The target was a HIT family protein from the Terrabacteria group.

Target sequence: MCLFCRIIHQEIPSYKIYEDEHTYAFLDIFPMSKGHTLVVPKHHSEHVLEASDETIHRCFEVIKIITKHYDEVLKATGYNIVSNVHESSGQSVFHTHFHIIPRYKVDHHLFESFKQVKEQIDLFSLHQDIKL

Starting minibinder sequence: MLPENVRQQLEMIKAFLGLSEEQLERLRNAAERHPDVSYLVAVEKELPDGRPEVHIRFLDKEGNIKEVIKMPRPPLQ

The predicted pose of the binder on its target:
Amino acid sequence: MCLFCRIIHQEIPSYKIYEDEHTYAFLDIFPMSKGHTLVVPKHHSEHVLEASDETIHRCFEVIKIITKHYDEVLKATGYNIVSNVHESSGQSVFHTHFHIIPRYKVDHHLFESFKQVKEQIDLFSLHQDIKL
Amino acid sequence: MLPENVRQQLEMIKAFLGLSEEQLERLRNAAERHPDVSYLVAVEKELPDGRPEVHIRFLDKEGNIKEVIKMPRPPLQ
């Protein structure tokens, strides 16, 4: 049973923010910002690309509820919503989850990892190789 | 003996990091050395050689650090 399944089943304590029949949300213990929250479906899938459309939809309904709440109680002024897929993106728990990362000021850049790549990419050639 | 929130934080940290019983005992002993500890903060650091290290900070209610326990980040299971 994965770490998040154990949290959902209350085998491990958590700082719960929200719970309904399908979805559980709790605070990240390595927060990237005040209020960093994990939203997880109760039905186990390893990452968002394996989750059903309904699961994803339900998670986003909960994300909207939580962010509206954080607008008020944290005075958050922005959010990053992130779901990492596989280890190369930084996924370390293989249970689908969404990060809600509140932001509090607009005069800073987003994540430093969201900068333009330094590699020069020939977009015309790339497009020919990958287009559907 | 330990405040409830500190006990819960130790359990959460143990589970999230996959700590051994020995590592957990180090953290418990640190909390017991400082009866004024109010909460813990887990921080990931990168060593100069690129290896990850975890710092567990023990703070009083004013946010003063009473102790820091450093440990290698255990592999995820």

Every structure and outcome here was computed from models of the binding interface, not measured.

The first step made three mutations in the binder: A15->K and F16->Y in the first helix, and E44->Y in the first strand. A15 had touched the target's I12, F16 had nestled among its L3, F4, I7 and I29, and E44 had met its F30. The variant underperformed the starting design in silico, and no reliable complex emerged. A charge and a hydroxyl may have been unwelcome beside those nonpolar side chains, but the three mutations could not be separated.

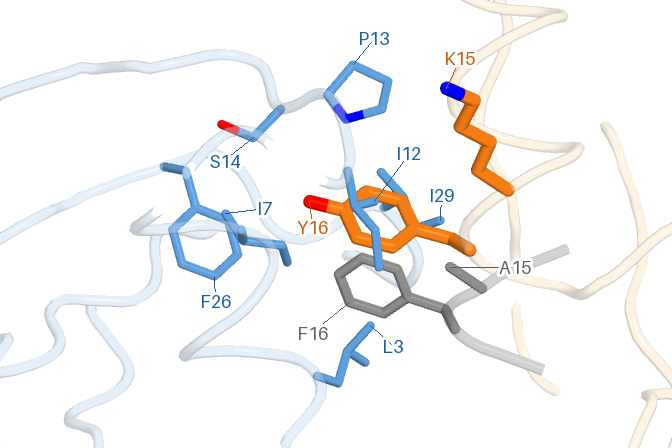
Binder mutations F16->Y and A15->K near the target's L3, I7, I12 and I29, with old side chains gray, new ones orange and target residues blue. Only one of the repeated predictions is pictured each time, with dashes for its possible hydrogen bonds; the description keeps to bonds found in a majority of the models.

The second step returned to the start with F16->Q and A42->L. F16 had lain in that nonpolar cluster, while A42, on the first strand, had touched the target's F30. Predicted binding was stronger, and this became the working design.

The binder shifted on the target. Q16 hydrogen-bonded to the backbone of the target's P13 while resting against I29, and L42 reached both I29 and F30. The binder's A15 moved from I12 to P13, and its E11 lost touch with P13. An amide can satisfy an exposed backbone group as phenylalanine cannot, and leucine covers more nonpolar surface than alanine, so either could have helped.

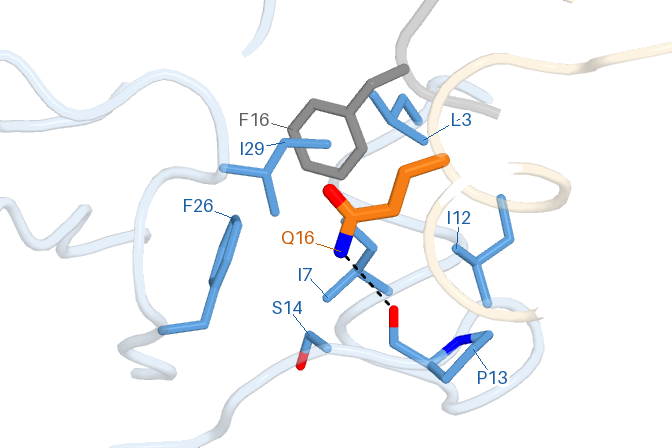
F16->Q beside the target's I7, P13 and I29.

Next came L42->I and V43->A in the first strand. L42 had lain against the target's I29 and F30, whereas V43 had only grazed F30. This pair scored below the working design. I42 kept both partners and A43 stayed marginal, but V54, on the binder's second strand, lost contact with F30. Isoleucine branches closer to the backbone than leucine and may have altered the fit around that ring, though the smaller A43 could also have mattered.

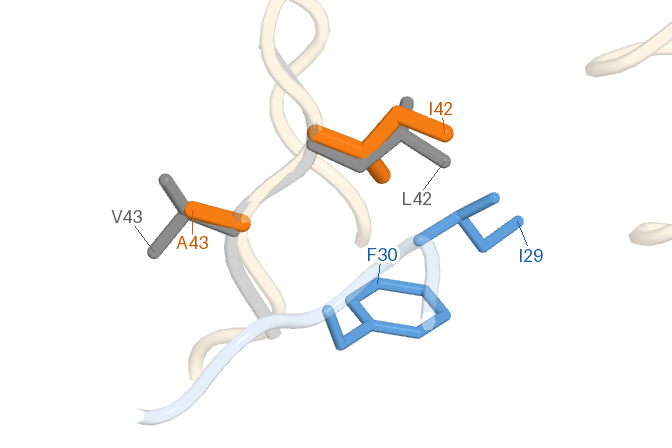
L42->I and V43->A by the target's I29 and F30.

Step four changed the same positions with L42->K and V43->L, again replacing a contact with the target's I29 and F30 and a glancing one with F30. The predicted effect was strongly negative, and the binder's placement became uncertain. Lysine's charge was a plausible culprit, since a nonpolar patch offers nothing to compensate for burying it.

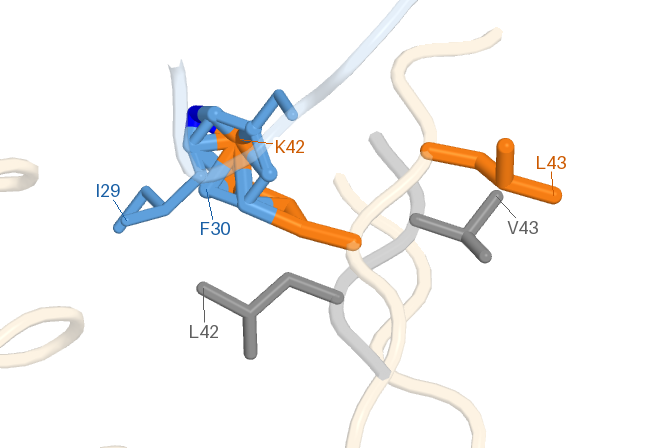
L42->K and V43->L near the target's I29 and F30.

Step five combined L17->V in the first helix with V43->I and E44->F in the strand. L17 and E44 had both touched the target's F30, and V43 had brushed it. The variant was predicted to bind worse. All three positions kept their relationship to F30, and the binder's A15 even regained the target's I12, so the contacts left the decline unexplained.

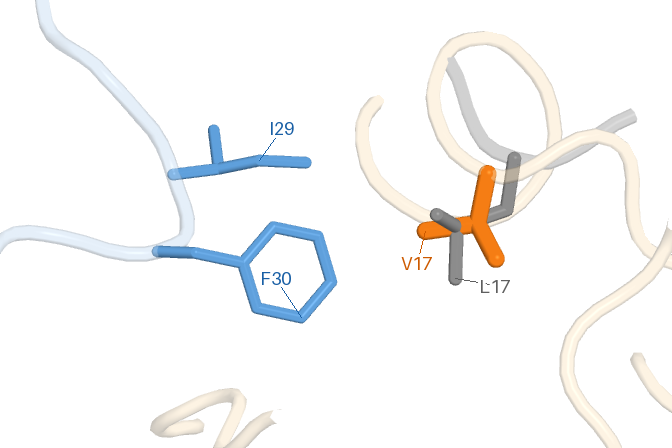
L17->V next to the target's I29 and F30.

In step six, the first helix received Q8->F and A15->L. Q8 had no consistent partner by then, and A15 touched the target's P13. The result outperformed the working design in silico and took its place.

F8 lay against the target's P13 and Y15, and L15 spanned I12 and P13. The binder's E11 also recovered P13, and its M12 reached I29. Aromatic rings sit well against proline and tyrosine, and leucine extends farther than alanine, so the pair probably gave this target loop a fuller nonpolar cover.

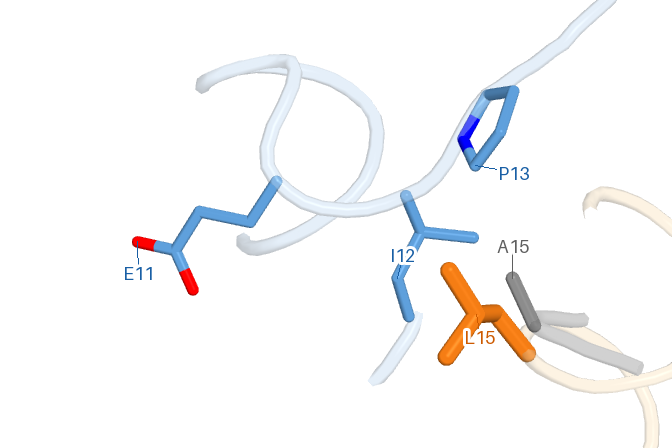
A15->L alongside the target's E11, I12 and P13.

Step seven tried M12->Y in the helix and L76->R in the binder's C-terminal loop. M12 had stretched across the target's P13, S14, Y15 and I29, and L76 had touched its S92. Predicted binding was much weaker. Y12 retained those neighbours, R76 hydrogen-bonded to S92, and L17 gained I29. However, the binder's E11 lost P13, and Q16 lost a contact it had been making with the target's I7. The rigid tyrosine ring may have nudged the helix out of place.

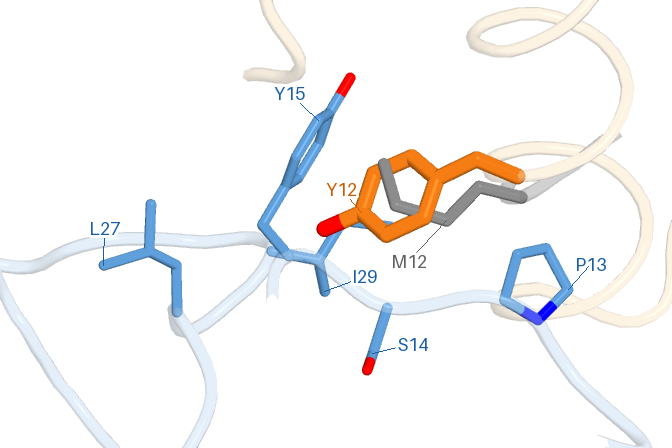
M12->Y near the target's P13, S14, Y15 and I29.

Step eight brought L15->F, L17->I and L42->V. L15 had covered the target's I12 and P13, L17 its F30, and L42 both I29 and F30. The variant scored far below the working design. Although I17 added I29, F15 gave up P13 and V42 gave up I29. All three replacements were hydrophobic, which suggested that shape and reach mattered as well as greasiness.

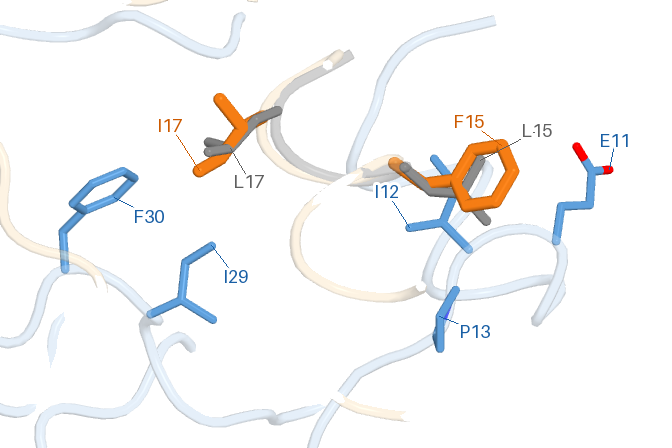
L15->F and L17->I with the target's I12, P13, I29 and F30.

The ninth step applied E11->D, L15->A and R73->H. The binder's E11 had leaned on the target's P13, L15 on I12 and P13, and R73, in the C-terminal loop, on F30. Here the predicted effect was negative. D11 hardly reached P13, A15 kept only I12, and H73 had no lasting partner. Each side chain was shorter than before, so the lost coverage was a likely cause.

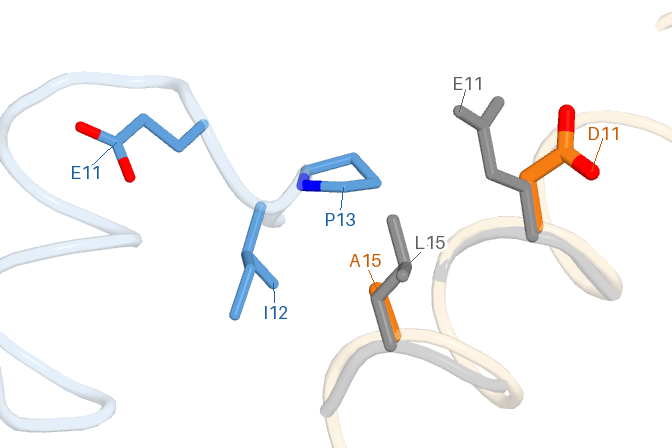
The binder's L15->A and E11->D near the target's I12 and P13.

Step ten introduced L15->Y, L42->A and L76->F. These leucines had touched, respectively, the target's I12 and P13, its I29 and F30, and its S92. The combination underperformed in silico. The binder's Y15 and F76 preserved the old contacts and L17 picked up I29, but A42 reached only F30. Shortening position 42 was the most visible loss, although the aromatic replacements may have contributed.

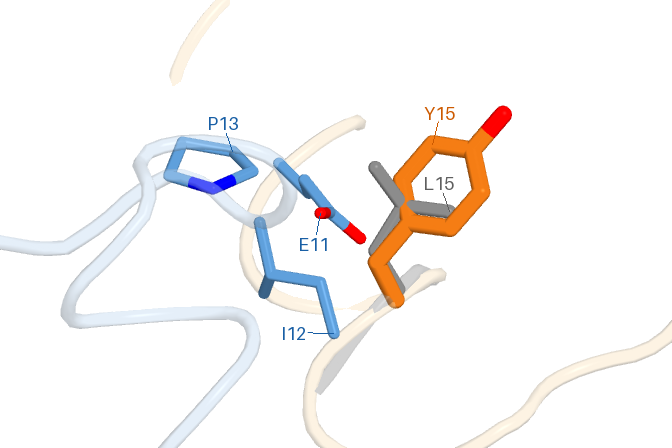
The binder's L15->Y beside the target's I12 and P13.

Step eleven paired F8->T with Q16->G. F8 had rested on the target's P13 and Y15, while Q16 had touched I7 and I29 and hydrogen-bonded to the P13 backbone. The variant was predicted to bind far worse, and the model could not settle on a bound arrangement. Losing both the ring and the amide probably loosened the helix from the target, and glycine also tends to destabilize helices.

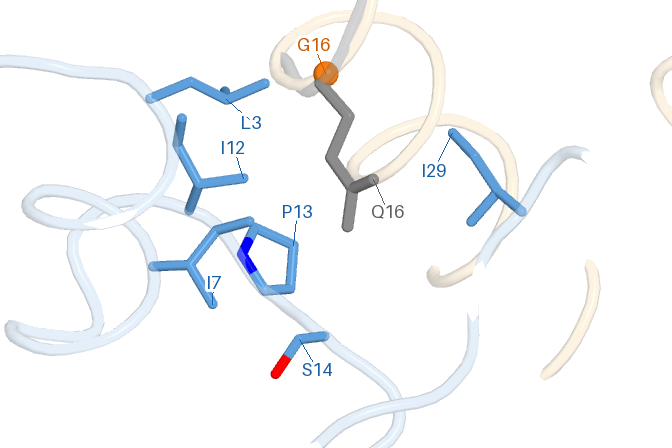
Q16->G near the target's I7, P13 and I29.

In step twelve, the mutations were Q9->P and Q16->N. Q9 had only skimmed the target's Y15, and Q16 had supplied the backbone hydrogen bond to P13. This design scored well below the working design, with no dependable binding geometry. Asparagine kept the amide but may have been too short to place it, and proline within a helix could have been disruptive by itself.

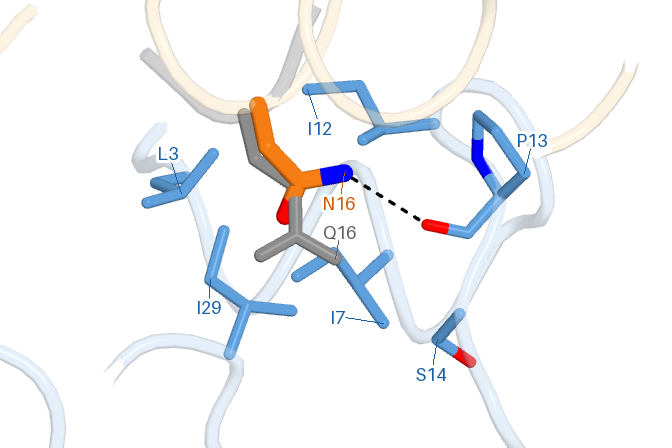
Q16->N by the target's I7, P13 and I29.

Step thirteen joined E11->Q, M12->Y and L76->M. The binder's E11 had touched the target's P13, M12 had covered P13, S14, Y15 and I29, and L76 had met S92. Predicted binding fell steeply. Y12 and M76 held the same partners, and the binder's Q77 formed a hydrogen bond to the target's R6, but Q11 made only faint contact with P13 and Q16 lost I7. The resemblance to step seven pointed toward the shared tyrosine.

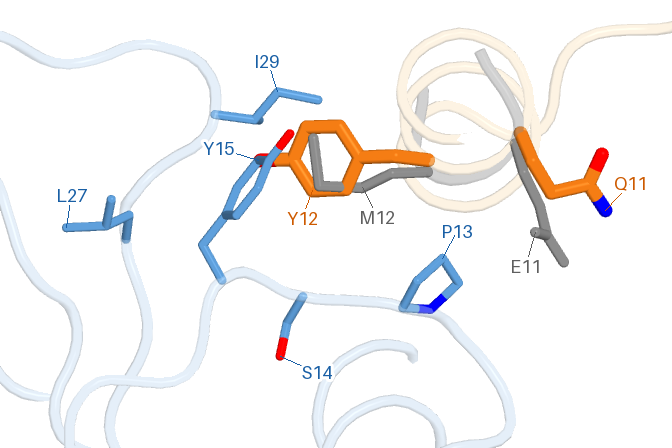
The binder's M12->Y and E11->Q near the target's P13, S14, Y15 and I29.

Step fourteen consisted of Q9->D, M12->V and V41->A. Q9 had been at the fringe of the target's Y15, M12 had spanned P13, S14, Y15 and I29, and V41, in the first strand, had no regular target contact. The predicted effect was positive, and all three mutations entered the working design.

D9 hydrogen-bonded to the target's Y15, a natural pairing for a carboxylate and a tyrosine. V12 touched just P13 and Y15, and A41 stayed out of the interface. The new bond, an easier fit for the compact valine, or both could have accounted for the gain.

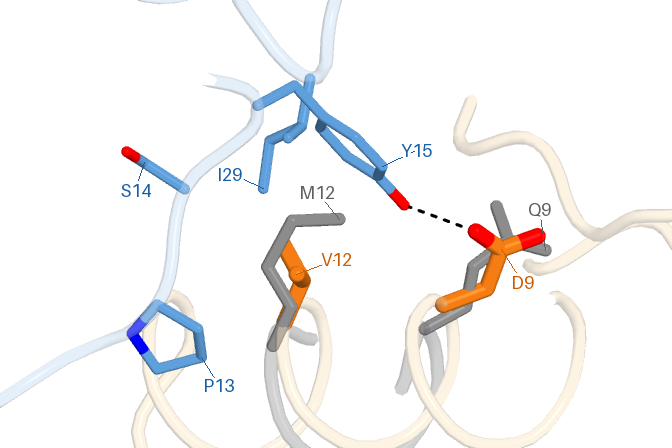
M12->V and Q9->D beside the target's P13 and Y15.

Step fifteen made V12->Y, R73->E and Q77->V. V12 had sat against the target's P13 and Y15, R73 had touched F30, and Q77 was now hydrogen-bonded to R6. The variant underperformed by a wide margin in silico and gave no trustworthy complex. Tyrosine at position 12 again accompanied a large decline, perhaps through crowding, although reversing a charge and removing a hydrogen-bonding group in the tail may have added to it.

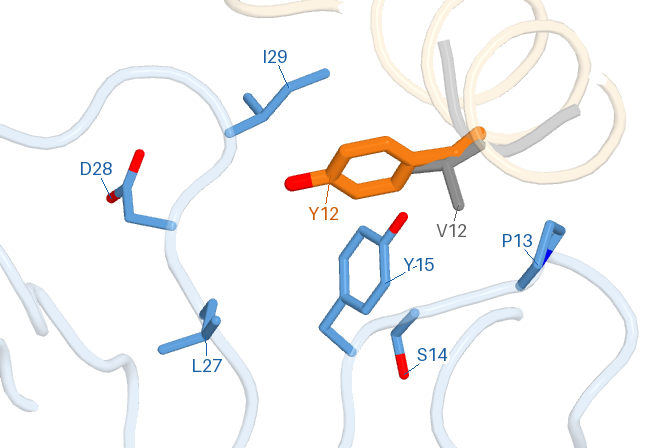
V12->Y near the target's P13, Y15 and I29.

For step sixteen, Q16->L was coupled with L42->A. Q16 had bonded to the target's P13 backbone between I7 and I29, and L42 had covered I29 and F30. Predicted binding was far weaker, and the binding mode was unresolved. Leucine cannot hydrogen-bond through its side chain and alanine has little reach, so the design probably lost support on both helix and strand.

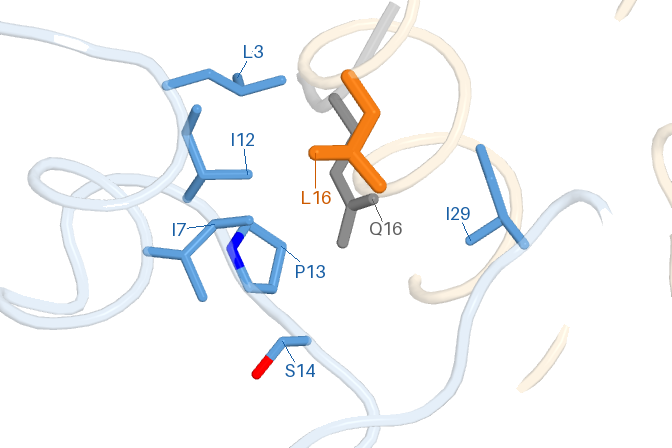
Q16->L beside the target's I7, P13 and I29.

Step seventeen tested Q16->E, L42->Y and V43->S. Q16 had engaged the target's I7, I29 and P13 backbone, L42 its I29 and F30, and V43 only the edge of F30. The design scored far lower and could not be placed with confidence. Proline's backbone offers only a carbonyl for hydrogen bonding, and charged glutamate, unlike glutamine, has no side-chain hydrogen to donate to it. Tyrosine at position 42 may also have been too bulky.

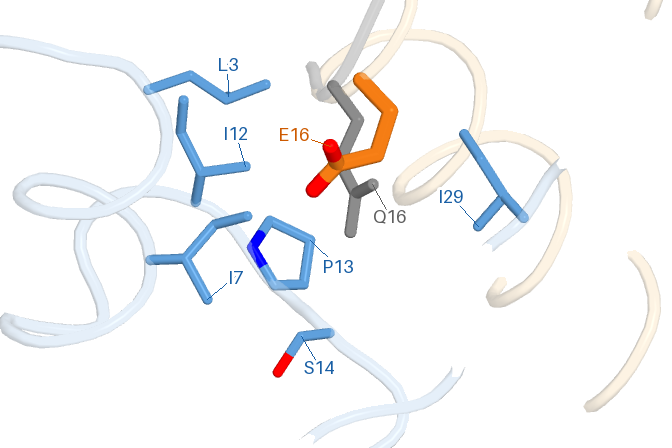
Q16->E near the target's I7, P13 and I29, with the variant laid onto the earlier design's pose.

Step eighteen put L42->I and E44->V into the strand. L42 had touched the target's I29 and F30, and E44 had touched F30. The pair was predicted to bind much worse. Both new residues kept those contacts, but the binder's V54 lost F30, just as in step three. The repetition suggested that isoleucine at position 42 changed how the sheet met that ring.

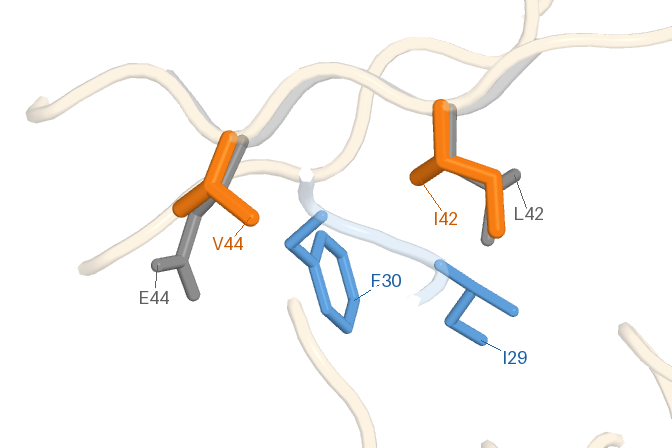
L42->I and E44->V by the target's I29 and F30.

Step nineteen used L17->F and L42->P, replacing leucines that by then both lay against the target's I29 and F30. The predicted effect was sharply negative. F17 and P42 still touched both residues, so the contacts offered no explanation. Proline lacks the backbone NH used in strand pairing and may have strained the sheet.

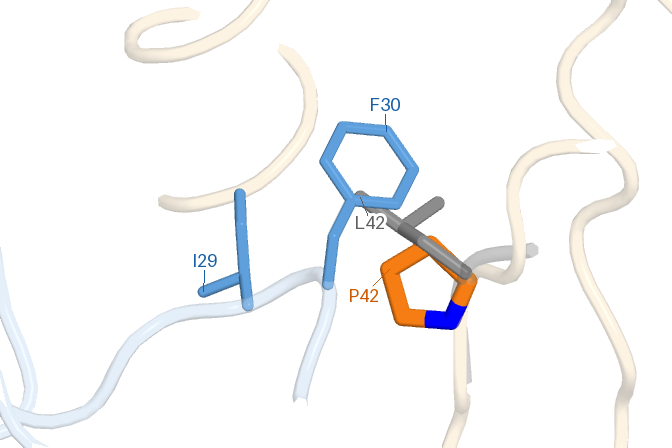
L42->P next to the target's I29 and F30.

The best design overall was therefore the one from step fourteen, carrying Q8->F, Q9->D, M12->V, A15->L, F16->Q, V41->A and A42->L. It scored far above the start, and its interface was predicted with confidence.

Final sequence: MLPENVRFDLEVIKLQLGLSEEQLERLRNAAERHPDVSYLALVEKELPDGRPEVHIRFLDKEGNIKEVIKMPRPPLQ

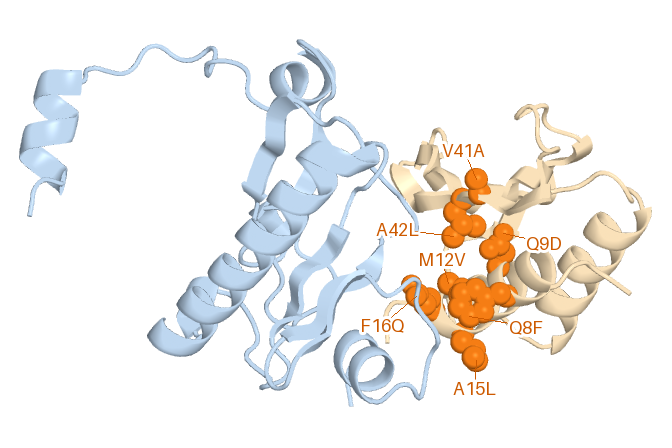
The whole final complex, with the target pale blue, the binder pale orange and side chains that differ from the start as orange spheres.

Because the mutations always came in groups, the preferences at single positions remained inferences. Along the target's I12, P13 and Y15, the predictions favored a binder helix offering an aromatic ring at position 8, a hydrogen-bond acceptor at 9, the reach of glutamate at 11, a compact nonpolar residue at 12 and leucine at 15. At position 16 they favored glutamine, able to bond to the P13 backbone while lying against I7 and I29.

Around the target's I29 and F30, they favored leucines at binder positions 17 and 42, with E44, V54 and R73 also meeting F30. In the tail, the binder's L76 touched the target's S92, and Q77 hydrogen-bonded to R6.

The predictions disfavored designs with tyrosine at binder position 12, with glutamine 16 replaced, with proline in the first helix or strand, or with a shorter, beta-branched, aromatic or charged residue in place of leucine 42. Overall, they favored closely fitted nonpolar side chains on the target's two loop patches, supported by well-placed hydrogen bonds.